Side-chain swaps in a nanobody against a Burkholderia carrier domain

The target is a carrier domain-containing protein from Burkholderia.

Target sequence: MNDQPLILAPAGAPEQLRAQLIDELRAAVAATLHVAPDAPDVLDADLPLADAGLTSVELIDLIVSCQARHAIEFPPERLVGLTLGSLADGILAARDAGKGAR

Starting nanobody, numbered sequentially along the chain: QVQLVESGGGLVQAGGSLRLSCAASGSISSIFFVGWYRQAPGKERELVAAIIIIDDEIYYADSVKGRFTISRDNAKNTVYLQMNSLKPEDTAVYYCAAMEEDSIRVYWGQGTQVTVSS

This is the structural model for those sequences.
């Protein structure tokens, strides 16, 4: 009478790495906005960054600084509609593109 | 493809001036952002000054306001950073960064060293 379904493995290291990247980016946005200490916990990973209250230069600096910090080149993704989630996905995609060099 | 070449760095005494150039070449018609970043040893790269080509928005970091001026020469596809009243704290490698319209792809130059002696 054991009708246990197969237990699907949880998402692996890429999903954990994605969450870490989103948290890093969220902290950078909060620091840029000079907001109260608890403001970063309200930034949804799916919120368009254009709606986060950043100026154009601040949004661009977030993107540019990520490239420098992670030593990556971003793929040609759209700036319009960019979110914390999609920026993290772009970083992960750029890291994967670099793996073949070894 | 966009290439960026910085020039104009060097050694200067405190209170002196330098003018950096960022010359762009290649497929540059869609460039809408140019920024000057700097990186001192052991520190993260930081934005110093920037210009958004489309709406002429100009940004300066608080540490350089009133001393540095960003400008551009469209005929030469070059963005300049005029650095006046230089301080030892301005010592860093200076990088030019550019972004194309509607893209998160970033282009970097190779950097130019600025050293300000006291």
């Amino acid at each position: 009478m054991n009708d246990q379904p197969l237990i699907l493995a949880p998402a692996g290291a890429p999903e954990q790495l994605r969450a870490q990247l989103i948290d890093e980016l969220r902290a950078a946005v909060a620091a840029t906005l000079h907001v109260a200490p608890d403001a970063p916990d309200v930034l949804d990973a799916d919120l368009p960054l254009a709606d986060a209250g950043l100026t154009s230069v601040e949004l661009i600096d977030l993107i540019v600084s990520c490239q420098a910090r992670h030593a990556i080149e971003f793929p040609p993704e759209r700036l319009v509609g960019l979110t914390l989630g999609s920026l993290a996905d772009g970083i992960l995609a750029a890291r994967d593109a670099g793996k073949g060099a070894r | 493809q966009v290439q960026l070449v910085e020039s104009g760095g060097g050694l200067v005494q405190a209170g002196g001036s330098l003018r950096l150039s960022c010359a762009a070449s290649g497929s540059i018609s869609s460039i809408f952002f140019v920024g000057w970043y700097r990186q001192a040893p052991g520190k993260e790269r930081e934005l110093v000054a920037a210009i958004i080509i489309i709406d002429d928005e100009i940004y300066y970091a608080d540490s350089v306001k009133g001393r540095f001026t960003i400008s551009r020469d469209n005929a030469k596809n070059t963005v300049y950073l005029q650095m006046n009243s230089l301080k030892p704290e301005d010592t860093a490698v200076y990088y030019c960064a550019a972004m194309e319209e509607d893209s998160i792809r970033v282009y970097w130059g190779q950097g130019t060293q600025v050293t300000v002696s006291s």

All structures and binding outcomes here are computed predictions, not laboratory measurements.

If I introduce Ser103→His in the binder's CDR3 loop, does predicted binding go down? Result: no, it holds steady. Serine only grazes the target's Pro76, Glu77 and Leu79. Histidine settles against Pro76, but the binder's Asp102 loses its salt bridge to target Arg78, and its Met99 leaves target Val64. The starting design remains the running best.

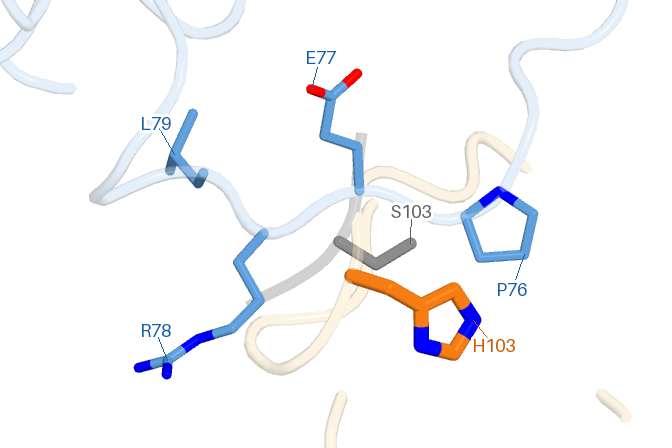
Ser103→His beside target Pro76, Glu77, Arg78 and Leu79, with the old side chain gray, the new one orange and target residues blue. Throughout, dashed lines are the polar contacts of just the one model drawn; a bond that most other predictions lack is treated as absent in the text.

Would Ile104→Val, also in CDR3, tighten or loosen the modelled grip? Result: neither, likely. The shorter side chain keeps the target's hydrophobic Ile63, Phe74 and Leu79 but gives up Leu82, and its backbone hydrogen bond moves from target Glu77 to Gln67. Isoleucine's full reach seems unnecessary.

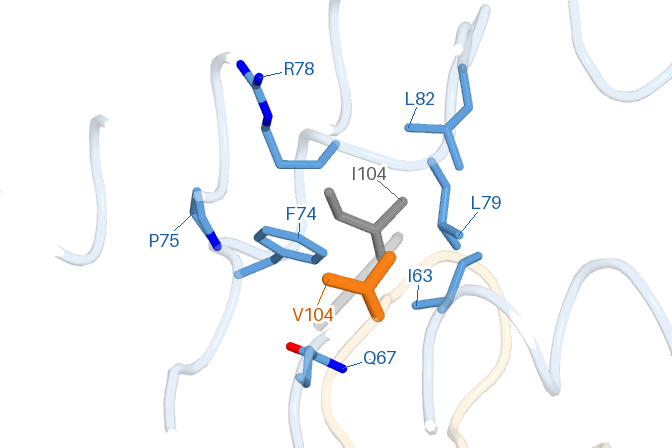
Ile104→Val among target residues including Ile63, Gln67, Phe74, Leu79 and Leu82.

True or false: Ile52→Val, in CDR2, would boost predicted affinity. Result: false; it stays level. Isoleucine rests against target Val57, while valine, one carbon smaller, hardly reaches it. That contact apparently contributes little by itself.

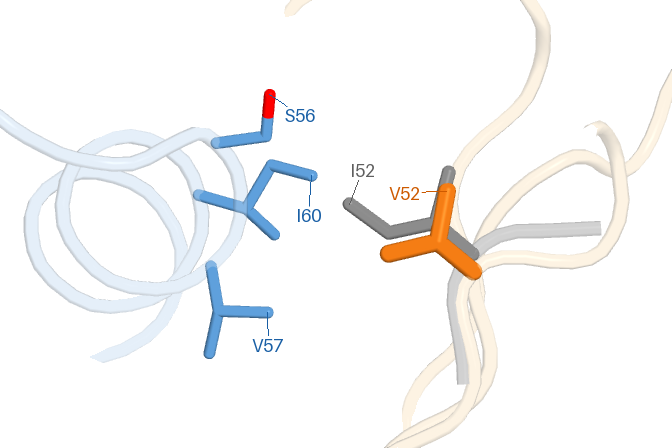
Ile52→Val near target Ser56, Val57 and Ile60.

If you try Val106→Asp in CDR3, what do you anticipate? Result: a decline in predicted binding. Valine lies against the target's Val64 and Gln67; aspartate hydrogen-bonds to Gln67 but loses the packing, and binder Asp102 loses its salt bridge too. A charged group is probably a poor neighbour for this greasy part of the helix.

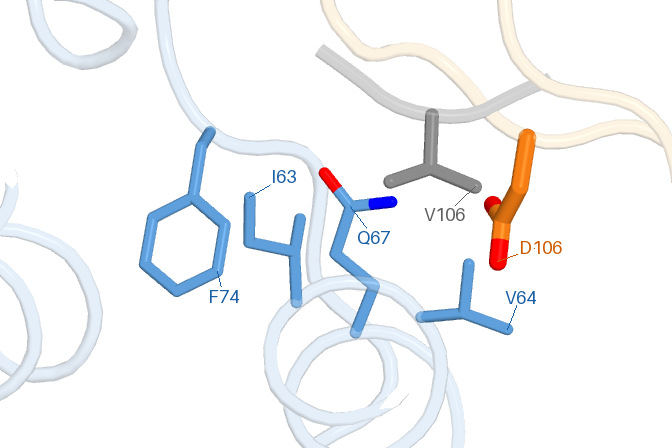
Val106→Asp with target Ile63, Val64, Gln67 and Phe74.

So if I introduce Ile52→Arg, does computed binding go down? Result: yes, it drops. Arginine trades contact with target Val57 for a hydrogen bond to target Ser56. Since valine gives up most of that contact harmlessly, the likelier problem is arginine's charge or length beside a nonpolar surface.

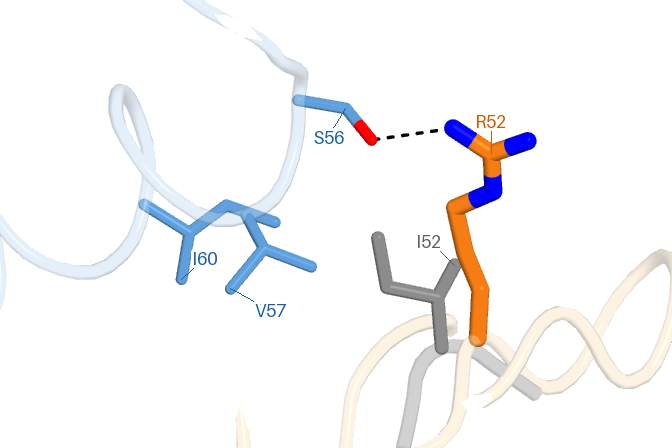
Ile52→Arg near target Ser56, Val57 and Ile60.

Would Phe33→Tyr, in CDR1, tighten or loosen the predicted hold? Result: probably neither. Both aromatic rings lean on target Ile60, and the added hydroxyl finds no new partner.

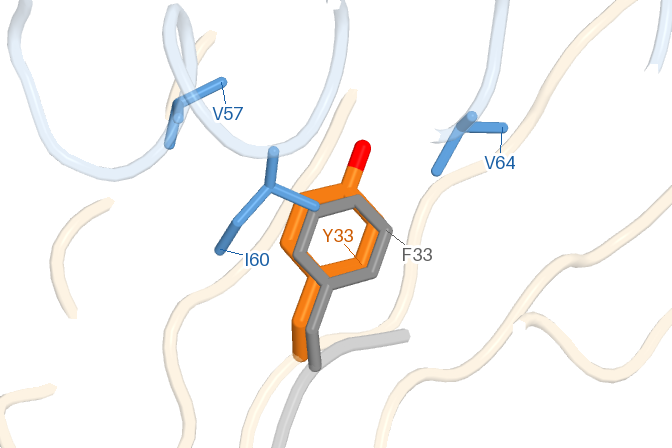
Phe33→Tyr with target Val57, Ile60 and Val64.

True or false: Asp102→Glu, in CDR3, would raise expected affinity. Result: false; it stays about the same. Aspartate forms a salt bridge with target Arg78, whereas the longer glutamate merely brushes target Pro76. The binder's Met99 and Ile104 also shed some packing, so these contacts and the bridge look dispensable.

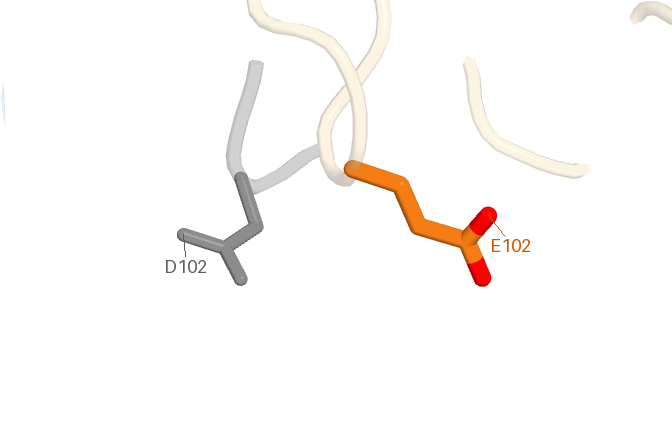
Asp102→Glu, with the old binder laid onto the new pose and no target residue close enough to draw.

What would you expect from Ile104→Thr? Result: an improvement in predicted binding, and this variant becomes the running best. Threonine stays against the target's Phe74 and Leu79 while releasing Ile63, Glu77 and Leu82. Its backbone hydrogen-bonds to target Gln67, and its hydroxyl to the backbone of Phe74. Valine, similar in shape, also reaches Gln67 but brings no gain, which points to the hydroxyl as the useful feature. The gain comes despite lost packing at binder Met99 and Asp102.

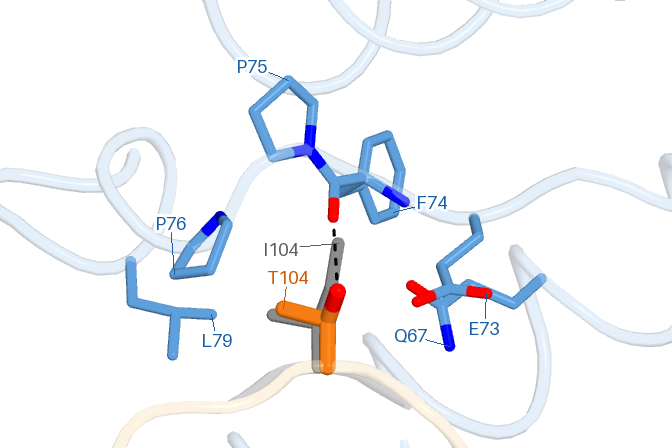
Ile104→Thr, with the old binder laid onto the new pose, near target residues including Gln67, Phe74 and Leu79.

If I now add Arg105→Trp next door, does modelled binding go down? Result: yes, it falls. Arginine's salt bridge to target Glu73 gives way to a ring lying across the target's Glu73, Phe74 and Pro76. Binder Thr104 loses both hydrogen bonds, although Asp102 pairs with target Arg78 again. The new contacts apparently cannot replace those lost.

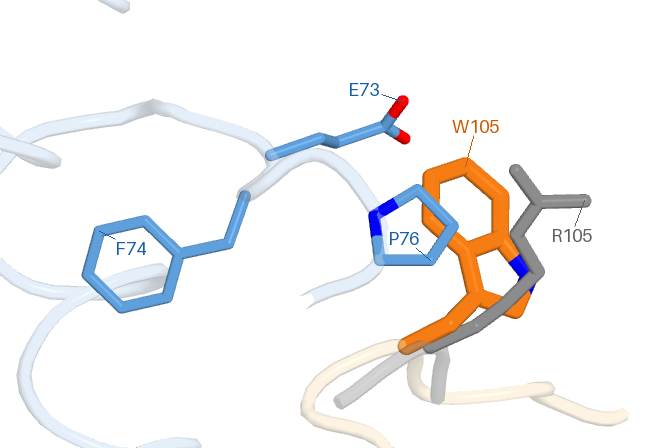
Arg105→Trp, with the old binder laid onto the new pose, beside target Glu73, Phe74 and Pro76.

Would Ser103→Asn tighten or loosen the computed grip? Result: neither, it seems. Both side chains only skim target Pro76. Binder Thr104 gains a further hydrogen bond to target Gln67, with no clear benefit.

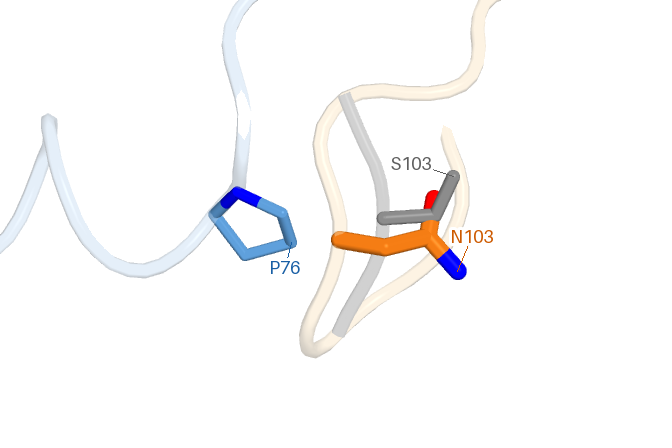
Ser103→Asn beside target Pro76.

True or false: Phe33→His would boost predicted affinity. Result: false; it falls sharply. Histidine still meets target Ile60, but it is smaller and more polar than phenylalanine or tyrosine and may cover that hydrophobic side chain poorly. Over in CDR3, Thr104 also loses its packing and hydrogen bond with target Phe74, suggesting that the disturbance spreads across the interface.

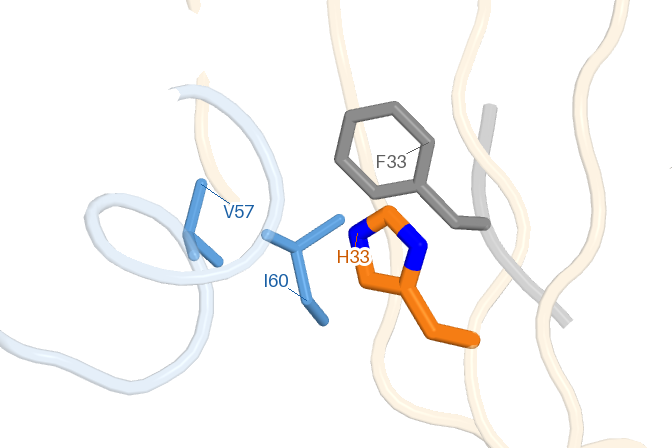
Phe33→His with target Val57 and Ile60.

If you try Ile52→Val again, now alongside Thr104, what do you anticipate? Result: essentially no change in predicted binding. As before, contact with target Val57 dwindles at no evident cost.

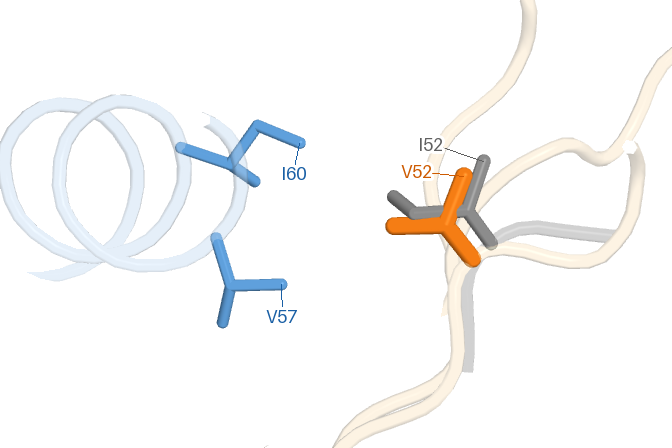
Ile52→Val near target Val57 and Ile60.

So if I introduce Val106→Tyr, does expected binding go down? Result: yes, steeply. The large ring leaves target Val64 for Gln67, and binder Thr104 loses target Leu79 while picking up Ile63 and the backbone of Pro75. Aspartate and tyrosine both forfeit Val64, so a compact nonpolar side chain seems to fit here.

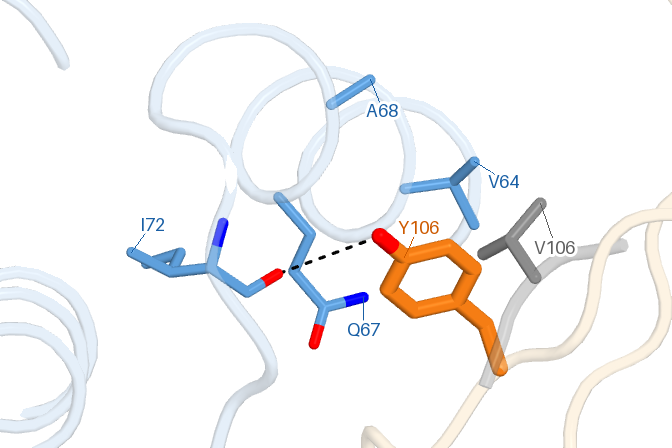
Val106→Tyr with target Val64, Gln67, Ala68 and Ile72.

Would Asp102→Glu, this time with Thr104 in place, tighten or loosen the modelled hold? Result: likely neither. Either acid scarcely reaches target Pro76. Hydrogen bonds appear from binder Asp62 to target His34 and from binder Thr104 to target Gln67, without a clear advantage.

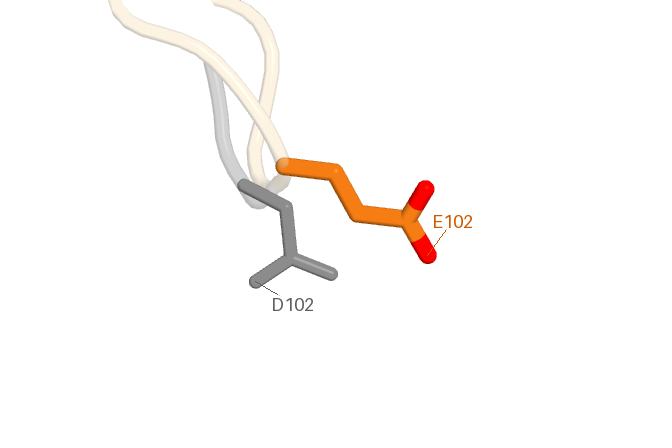
Asp102→Glu, with no target residue near enough to draw.

True or false: Tyr59→Gly, in CDR2, would boost computed affinity. Result: true, it goes up, and Gly59 joins Thr104 in the running best. The tyrosine's packing against target Val57 all but disappears. However, binder Ile52 now reaches target Ile60, and binder Glu57 nestles against target Ser56 and hydrogen-bonds to its backbone. Removing the ring, or freeing the backbone, may let the loop sit closer to the helix.

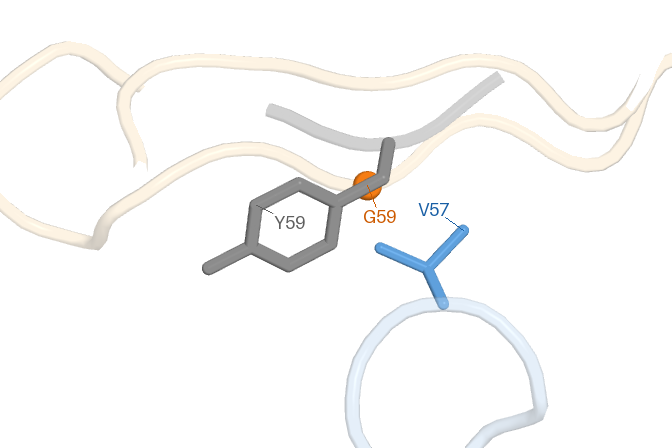
Tyr59→Gly beside target Val57.

What outcome would you anticipate from the neighbouring swap Ile58→Phe? Result: a large decline in predicted binding. Isoleucine makes only glancing contact with target Val57, and the variant cannot be placed reliably on the target, so contacts do not explain the loss.

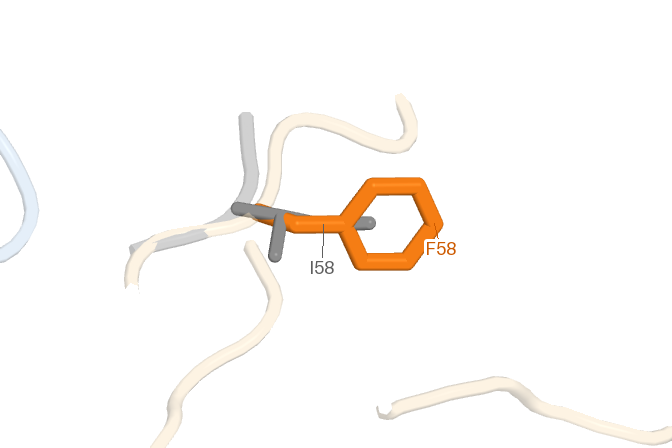
Ile58→Phe, with the variant laid onto the earlier design's pose and no target residue close enough to draw.

If I introduce Ile52→Leu, does predicted binding go down? Result: no, it holds steady. Isoleucine here touches the target's Ser56, Val57 and Ile60; leucine keeps the hydrophobic pair, which appears to be enough. The running best is unchanged.

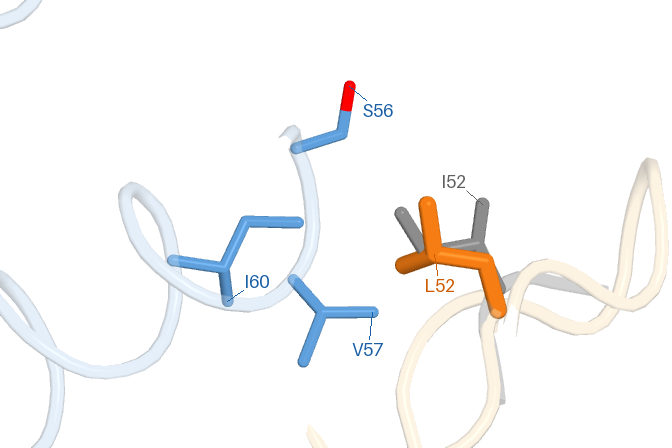
Ile52→Leu near target Ser56, Val57 and Ile60.

The best design overall carries Ile104→Thr and Tyr59→Gly. It is predicted to bind far better than the start, with moderate confidence in its modelled interface.

Final sequence: QVQLVESGGGLVQAGGSLRLSCAASGSISSIFFVGWYRQAPGKERELVAAIIIIDDEIGYADSVKGRFTISRDNAKNTVYLQMNSLKPEDTAVYYCAAMEEDSTRVYWGQGTQVTVSS

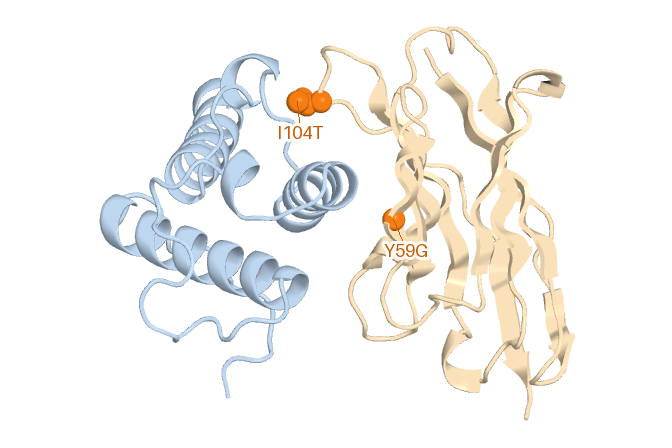
The final complex, with the target pale blue, the binder pale orange, and Ile104→Thr and Tyr59→Gly as orange spheres.

What, then, does this target want? The predictions favor nonpolar cover for its helical Val57, Ile60 and Val64. On the binder, that means phenylalanine or tyrosine at 33, an aliphatic side chain at 52 and a compact valine at 106. The binder's Phe32, Tyr37, Leu47 and Trp108 also line this helix, and its Glu44 pairs with target Arg69, though no swap tests them.

Around that surface, the predictions favor well-placed polar groups: binder Thr104 bonding to target Gln67 and the Phe74 backbone, and binder Arg105 pairing with target Glu73. They also favor glycine at binder position 59, which may help Glu57 engage target Ser56. Binder positions 102 and 103 seem indifferent to the swaps tried. The choices to avoid, as modelled, are arginine at 52, aspartate or tyrosine at 106, histidine at 33, tryptophan at 105 and phenylalanine at 58.